Target: ferredoxin from Halobacteria, MYDVTFHLEDATETVEIAPDEYVLEAAERADLDLPHSCRSGMCTSCVGELLEGELDGSEGTALPADRAADGYVLLCCAVPLADCEIRVGERVQNELLGLDAR

Starting antibody, heavy then light variable domain, numbered sequentially along each chain: VH: QVQLVESGGNVVQPGRSLRLSCTASGFTFSKFAMHWVRQAPDKGLEWVAIISYDGSEKFYADSVKGRFTISRDNSKDTLYLQMNSLRAEDTAVYYCAKDKYANVISELPAVWGQGTTVTVSS VL: DIQMTQSPSTLSASVGDRVTITCRASQSIYYRVAWYQQKPGKAPKLLIYKADRLRSGVPSRFSGSGSGTEFTLTISGLQPDDFATYYCQQYYDEATFGQGTKVEIK

Predicted starting complex, target first:
Amino acid sequence: MYDVTFHLEDATETVEIAPDEYVLEAAERADLDLPHSCRSGMCTSCVGELLEGELDGSEGTALPADRAADGYVLLCCAVPLADCEIRVGERVQNELLGLDAR
Amino acid sequence: QVQLVESGGNVVQPGRSLRLSCTASGFTFSKFAMHWVRQAPDKGLEWVAIISYDGSEKFYADSVKGRFTISRDNSKDTLYLQMNSLRAEDTAVYYCAKDKYANVISELPAVWGQGTTVTVSS
Amino acid sequence: DIQMTQSPSTLSASVGDRVTITCRASQSIYYRVAWYQQKPGKAPKLLIYKADRLRSGVPSRFSGSGSGTEFTLTISGLQPDDFATYYCQQYYDEATFGQGTKVEIK
């Protein structure tokens, strides 16, 4: 089990997540309402930003490699490799899509 | 928790070869790109080489291209740097470093080892 | 290669001072800049990435700013532990570092 801390806009929440458990599923089990749509890595609705720790997000095929190199991960099909800190929410998707100036 | 330990640094004459090793622990080595970065005495940092997580891609600074070879053994969690045709300007502390994000090359060395010293002199 | 030009080369300051270090890129690198702290005989330590993202565990007196070609590292309220050499690094393309800024006690 890894401790995964979600950074929401005005709060943080920590959830224990198994190494073979998808991050989005674990967040939902803990009553976190994170953005999602396809749940299969075919869209970017479930994107988070890895701040600390290690995630395996290789199943997220909708995410371009240059965005993954900026620390973005599709949480619907990512699993933790260590304790993590992940920034989540609508603003993260806006950054990915270029809707946020920074 | 993440640890990188370099070894193999030595004093050698110009034109000789040397092999550096970096042993990794505390993370899933096979998921991360790895760097070599060097620092000459009283000088700044100079990137040397990077290898992708599976070893399929390798990139080198122009100053070492054709002389140095980066490699990895994911079954031993070990990174290597083979240094051939050594020159005096290769004298430096050599650091290995873990790239920040899994499964990609971000070019961002996030966690560094303590370094191993290579001295090339007559 | 993308060149990173760092200034000043050396900066003398006192505990409690606000210090600013500048790094200029030879082309736009958007926000893909990192800052490192290095103490004598030690490996560099990542402080800031993406221009302004503070690494977990780094004191909040460190901050970064900038985009495009000009970037700054600011230390507000310099502490004894902050006397070190600081490097900027771009990661838009193959990594290159600034020449370093040594921050020394006045």

Everything below about structure and binding comes from computation; nothing here has been measured.

### Variant 1: heavy Y101P

The swap replaces Tyr101, in the third CDR loop of the heavy chain, with proline. Predicted binding is reduced, so the starting design stays the incumbent.

In the incumbent, heavy Tyr101 lies against Ala69, Asp70 and Gly71 of the target. Pro101 only grazes Ala68 and Ala69. The likely reason is size: proline is a small, compact side chain with no aromatic ring, so it covers much less of this surface.

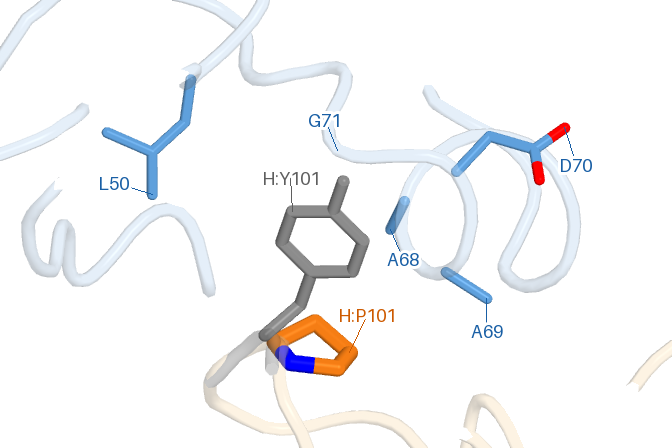
Heavy Y101P in close-up, with the old side chain in gray, the new one in orange and target residues Leu50, Ala68, Ala69, Asp70 and Gly71 in blue. The close-ups each come from a single predicted structure, whose polar contacts are dashed; the description keeps to bonds found in a majority of the models.

### Variant 2: heavy Y101T

The same heavy-chain position now takes threonine. This variant is far less likely to bind, by the model, and the incumbent doesn't change.

The model doesn't settle on a trustworthy arrangement of the two proteins, so there are no new contacts to interpret. What can be said is that Tyr101's packing on Ala69, Asp70 and Gly71 has no dependable replacement. Threonine is small and lacks an aromatic ring, which probably leaves it unable to fill the same space.

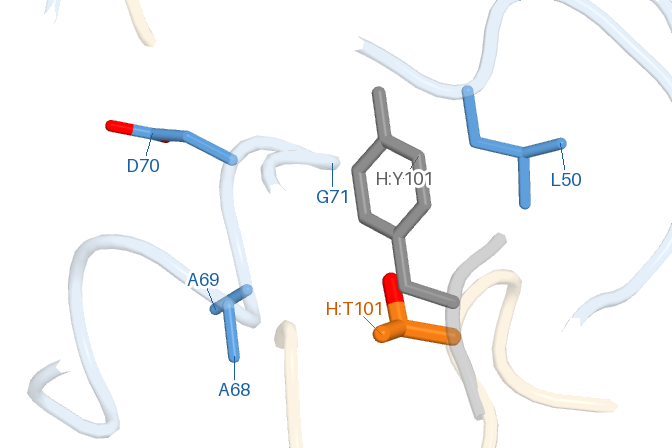
Heavy Y101T in close-up, with target residues Leu50, Ala68, Ala69, Asp70 and Gly71.

### Variant 3: light A51S + R53N + S56G

Three swaps arrive together in the second CDR loop of the light chain. Predicted binding is about unchanged, and the incumbent is kept.

Light Arg53 starts with a salt bridge to target Glu49, but it also sits near two like charges, Arg87 and Arg102. Asn53 gives up the salt bridge and hydrogen-bonds to Arg102. Light Ser56 packs on Glu52 and hydrogen-bonds to it through its backbone; Gly56 keeps only the hydrogen bond. Position 51 has no steady contact either way. The level result may reflect what survives: a backbone hydrogen bond doesn't need a side chain. With three swaps at once, their separate effects can't be told apart.

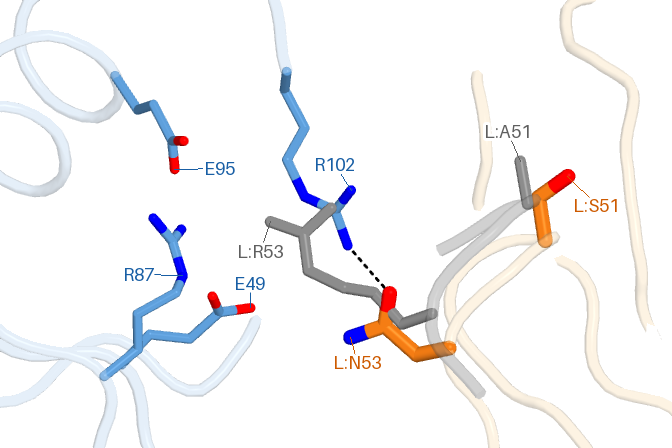
Light R53N and A51S in close-up, with target residues Glu49, Arg87, Glu95 and Arg102.

### Variant 4: light D52N

Asp52, in the same light-chain loop, becomes asparagine. The calculation neither favors nor disfavors it, and the incumbent stays.

Light Asp52 forms a salt bridge with target Arg102. Neutral Asn52 can't, and it makes no steady contact of its own. Light Tyr31 and Lys50 also lose their contacts with Arg102, while heavy Tyr101 gains packing on Leu50. Since the prediction holds level, the charge pairing at Arg102 probably contributes little overall.

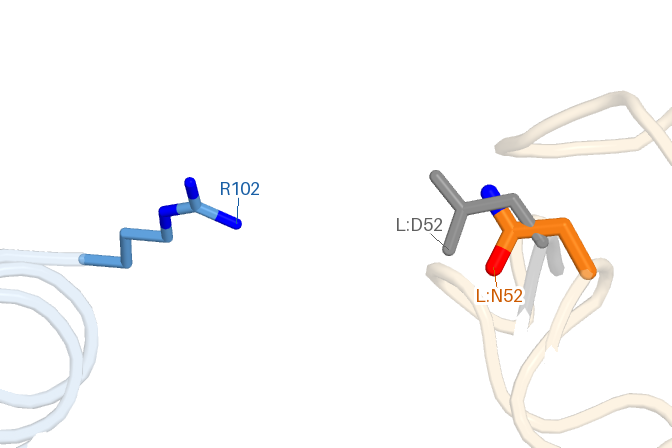
Light D52N in close-up, with target residue Arg102.

### Variant 5: light Y31K

Tyr31, in the first CDR loop of the light chain, is replaced by lysine. The variant comes out about as likely to bind as the incumbent, by the model, and isn't carried forward.

Light Tyr31 hydrogen-bonds to target Asp70 and packs on both Asp70 and Arg102. Lys31 has no steady contact. Light Lys50 also loses its backbone hydrogen bond to Arg102, and light Asp52 loses its salt bridge there. That many losses would suggest a weaker prediction, and the contacts don't explain why it holds.

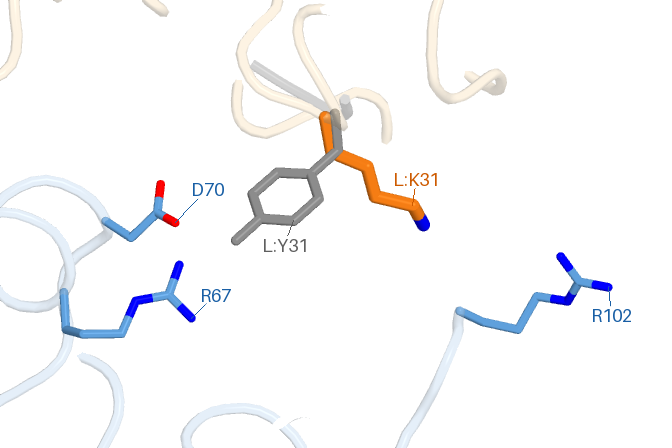
Light Y31K in close-up, with target residues Arg67, Asp70 and Arg102.

### Variant 6: heavy Y101H

Back at heavy position 101, tyrosine becomes histidine. The swap is disfavored by the calculation, and the incumbent remains.

His101 packs on target Gly71 but loses Ala69 and Asp70. Elsewhere, heavy Asn103 gains a hydrogen bond to Asp56, which doesn't rescue the prediction. Histidine is aromatic, but its ring is smaller and more polar than tyrosine's, and that probably costs it coverage here.

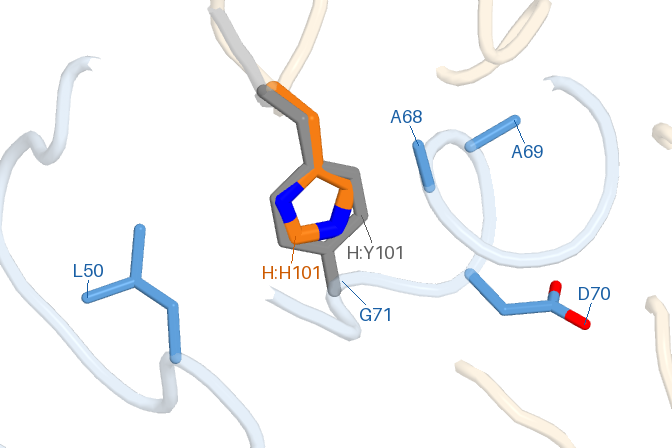
Heavy Y101H in close-up, with target residues Leu50, Ala68, Ala69, Asp70 and Gly71.

### Variant 7: light Y92S

Tyr92, in the third CDR loop of the light chain, becomes serine. Predicted binding is improved, and light Y92S is carried forward in the new incumbent.

The contacts don't show why. Neither Tyr92 nor Ser92 has a steady contact with the target, and two contacts elsewhere disappear: light Tyr31's packing on Arg102 and light Arg32's hydrogen bond to the backbone of Asp66. Any benefit must be indirect, and its cause stays open.

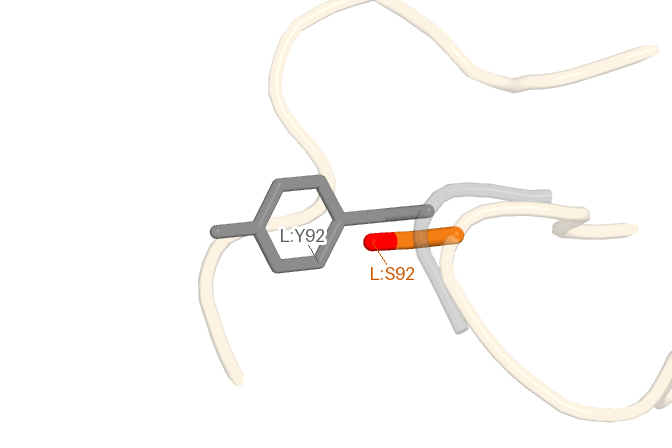
Light Y92S in close-up, with no target residue close enough to be drawn.

### Variant 8: light R53Y

Light Arg53 now becomes tyrosine, on top of Y92S. The model rates this variant more likely to bind, and it becomes the incumbent.

In the previous incumbent, light Arg53 forms salt bridges with target Glu49 and Glu95 but sits close to the like charge of Arg87. Tyr53 hydrogen-bonds to Glu49 and packs on Glu49, Leu51 and Arg102. A plausible reason for the gain is that the neutral aromatic ring adds packing surface while its hydroxyl still allows a polar contact with Glu49.

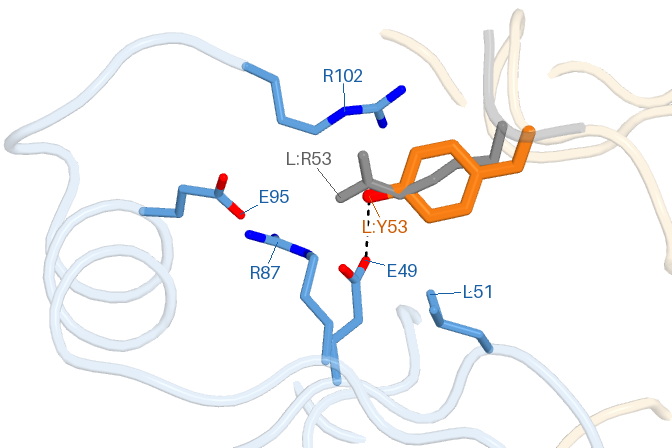
Light R53Y in close-up, with target residues Glu49, Leu51, Arg87, Glu95 and Arg102.

### Variant 9: light Y30D + Y31F + V33L

Three swaps fall together in the first CDR loop of the light chain. The combination is favored by the calculation, and all three join the incumbent.

Only position 31 touches the target steadily. Tyr31 hydrogen-bonds to Asp70 and packs on Asp70 and Arg102; Phe31 keeps the packing but, without a hydroxyl, loses the hydrogen bond. Positions 30 and 33 have no steady contact before or after. The contacts therefore don't account for the gain, and it can't be assigned to any one of the three.

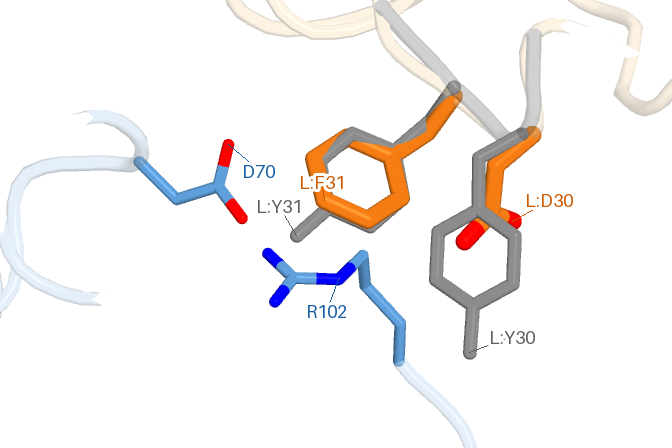
Light Y31F and Y30D in close-up, with target residues Asp70 and Arg102.

### Variant 10: heavy A102R

Ala102, next to Tyr101 in the heavy chain's third CDR loop, becomes arginine. Predicted binding is sharply reduced, and the incumbent stands.

Heavy Ala102 only brushes target Leu55 and Leu81. Arg102 looks busier, with a salt bridge to Glu54 and packing on Leu81. But heavy Lys31 loses its salt bridge with Asp56 and its packing on Leu81, and heavy Phe32 also comes off Leu81. The long, charged side chain probably crowds out neighbors that were already well placed.

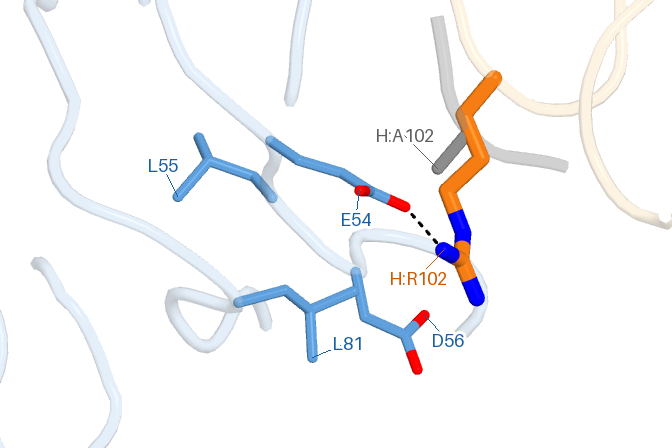
Heavy A102R in close-up, with target residues Glu54, Leu55, Asp56 and Leu81.

### Variant 11: heavy S106F

Further along the same loop, heavy Ser106 becomes phenylalanine. By the model this variant is far less likely to bind, and it is dropped.

Heavy Ser106 packs on target Ala69. With Phe106, the prediction offers no reliable pose, so its contacts can't be read. Phenylalanine is much larger than serine, and a simple lack of room is the likeliest explanation.

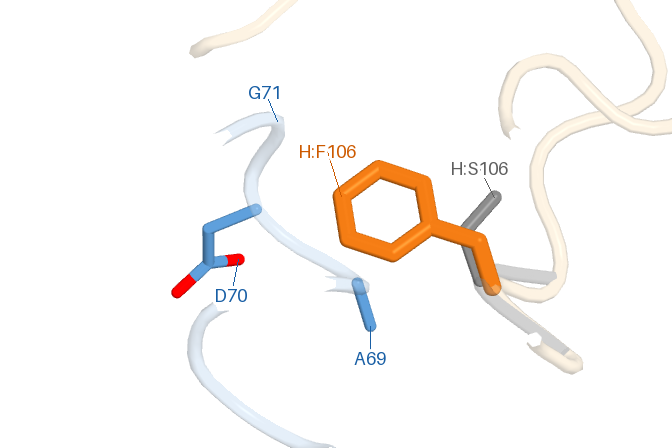
Heavy S106F in close-up, laid onto the earlier design's pose, with target residues Ala69, Asp70 and Gly71.

### Variant 12: light F31L

Light Phe31, introduced in variant 9, becomes leucine. Predicted binding is about unchanged, so the incumbent keeps phenylalanine.

Phe31 packs on target Asp70 and Arg102, while Leu31 packs on Arg102 alone. Leucine is also hydrophobic, which may be enough to hold the prediction level. An aromatic ring doesn't look essential here.

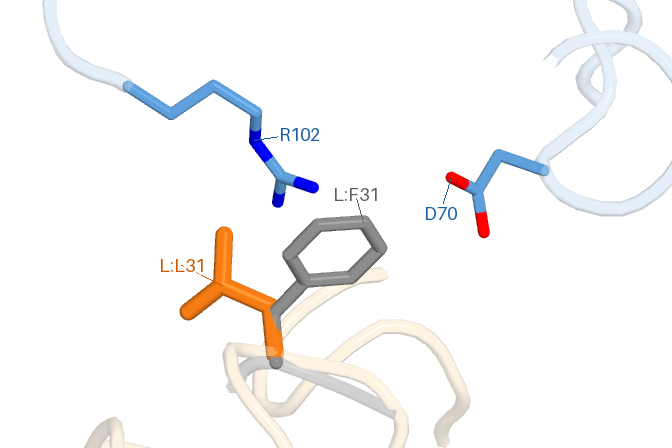
Light F31L in close-up, with target residues Asp70 and Arg102.

### Variant 13: heavy K31E

Lys31, in the first CDR loop of the heavy chain, becomes glutamate, reversing its charge. The calculation strongly disfavors the swap, and the incumbent stays.

Heavy Lys31 forms a salt bridge with target Asp56 and packs on Asp56 and Leu81. Glu31 still packs on Leu81 but now puts a negative charge near Asp56. Heavy Lys98 also loses its packing on Glu54. Turning attraction into repulsion is the natural explanation.

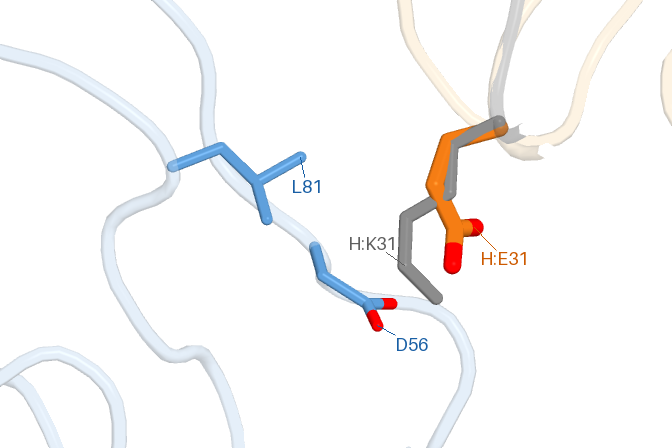
Heavy K31E in close-up, with target residues Asp56 and Leu81.

### Variant 14: light R55Y

Light Arg55, in the second CDR loop, becomes tyrosine. This variant is less likely to bind, by the model, and isn't kept.

Light Arg55 forms a salt bridge with target Glu52; Tyr55 has no steady contact. Light Ser56 loses its backbone hydrogen bond to Glu52, heavy Lys100 its hydrogen bond to the backbone of Leu51, and heavy Lys98 its packing on Glu54. Tyrosine carries no positive charge to pair with Glu52, which probably starts the trouble.

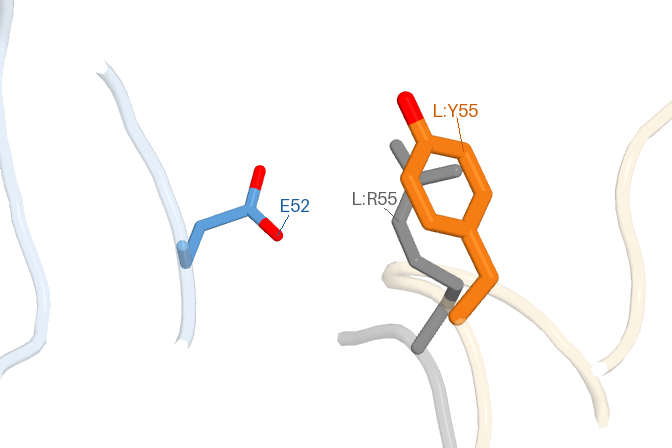
Light R55Y in close-up, with target residue Glu52.

### Variant 15: heavy Y101R

Heavy Tyr101 is swapped for arginine. Predicted binding is greatly reduced, leaving the incumbent in place.

In the current incumbent, Tyr101 packs on Leu50, Ala69, Asp70 and Gly71. Arg101 hydrogen-bonds to the backbone of Leu50, Ala69 and Asp70, but packs only on Ala69 and Gly71. Light Lys50 loses its contacts with Asp70 and ends up near the like charge of Arg87. The new hydrogen bonds apparently don't make up for the lost aromatic packing and the disturbed neighbor.

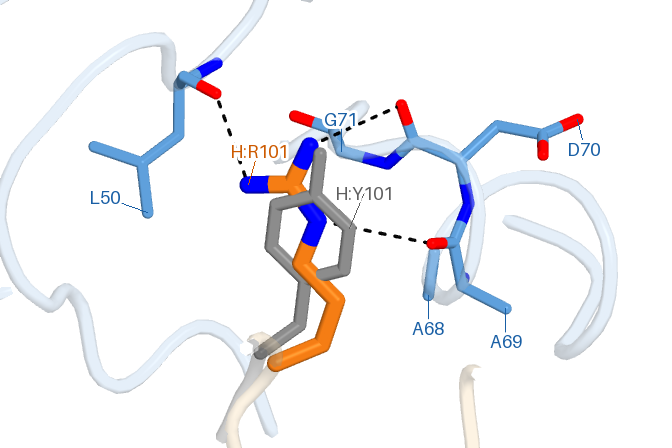
Heavy Y101R in close-up, with target residues Leu50, Ala68, Ala69, Asp70 and Gly71.

### Variant 16: heavy F27Y

Phe27, in the heavy chain's first CDR loop, becomes tyrosine. The prediction stays about level, and the swap isn't carried forward.

Both side chains make only marginal contact with target Glu54. The two differ by a single hydroxyl, so a small change at the edge of the interface plausibly has little effect.

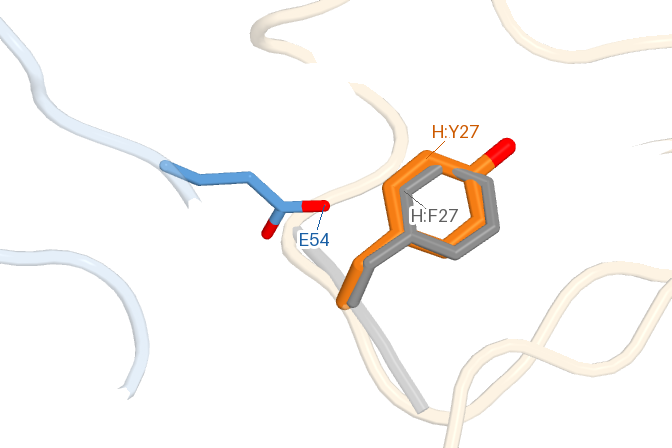
Heavy F27Y in close-up, with target residue Glu54.

### Variant 17: heavy S106V

Heavy Ser106 is tried again, this time as valine. Predicted binding is reduced, and serine remains in the incumbent.

Val106 still packs on target Ala69, as Ser106 does, but light Lys50 loses its packing on Asp70. Valine is bulkier than serine, and even that modest increase may push on its surroundings.

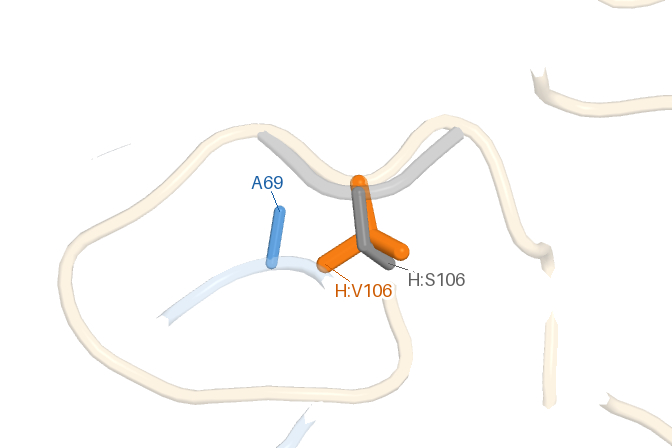
Heavy S106V in close-up, with target residue Ala69.

### Variant 18: heavy A102D

Heavy Ala102 becomes aspartate. The variant is far less likely to bind, by the model, and the incumbent holds.

Asp102 packs on target Asp56 and hydrogen-bonds to the backbone of Gly57, where Ala102 merely brushes Leu55 and Leu81. It also places its negative charge beside that of Asp56, and this repulsion probably outweighs the added contacts.

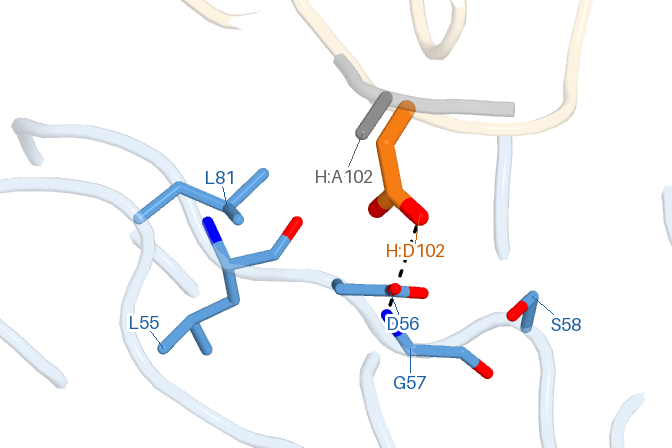
Heavy A102D in close-up, with target residues Leu55, Asp56, Gly57, Ser58 and Leu81.

### The best design

The overall best is the incumbent from variant 9: the starting antibody with light Y92S + R53Y + Y30D + Y31F + V33L. It is far more likely to bind than the start, by the model, and its predicted interface is a confident one.

Final heavy and light chains: VH: QVQLVESGGNVVQPGRSLRLSCTASGFTFSKFAMHWVRQAPDKGLEWVAIISYDGSEKFYADSVKGRFTISRDNSKDTLYLQMNSLRAEDTAVYYCAKDKYANVISELPAVWGQGTTVTVSS VL: DIQMTQSPSTLSASVGDRVTITCRASQSIDFRLAWYQQKPGKAPKLLIYKADYLRSGVPSRFSGSGSGTEFTLTISGLQPDDFATYYCQQYSDEATFGQGTKVEIK

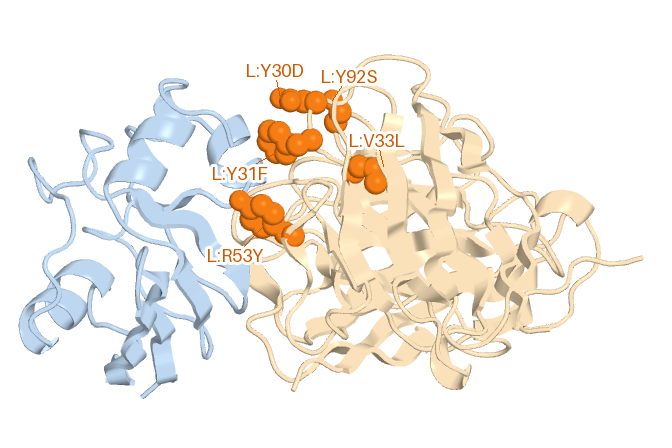
The whole final complex, with the target in pale blue, the binder in pale orange and the side chains that differ from the start as orange spheres.

### What this target wants from a binder

The predictions favor a broad aromatic side chain at heavy 101, against Leu50, Ala69, Asp70 and Gly71. Tyrosine beats proline, threonine, histidine and arginine there, so neither a smaller ring nor extra hydrogen bonds suffice.

Next to it, keep heavy 102 and 106 small. Arginine and aspartate both fail badly at 102 despite gaining contacts, and at 106 valine is worse than serine and phenylalanine much worse.

The target's acidic residues call for positive charge at two tested positions: heavy Lys31 facing Asp56, and light Arg55 facing Glu52. Avoid negative charge near Asp56. Heavy Lys98 and light Lys50 also pair with glutamates, Glu54 and Glu49, but neither is tested by substitution.

At light 53, tyrosine is favored over arginine. Asparagine is tried only alongside other swaps, so its own effect is unclear.

Light 31 is forgiving: lysine in place of tyrosine, and leucine in place of phenylalanine, leave the prediction level. Light 52 tolerates losing its charge. Serine at light 92 helps for reasons the contacts don't reveal, and the gain from the changes at light 30, 31 and 33 belongs to the set until they are separated.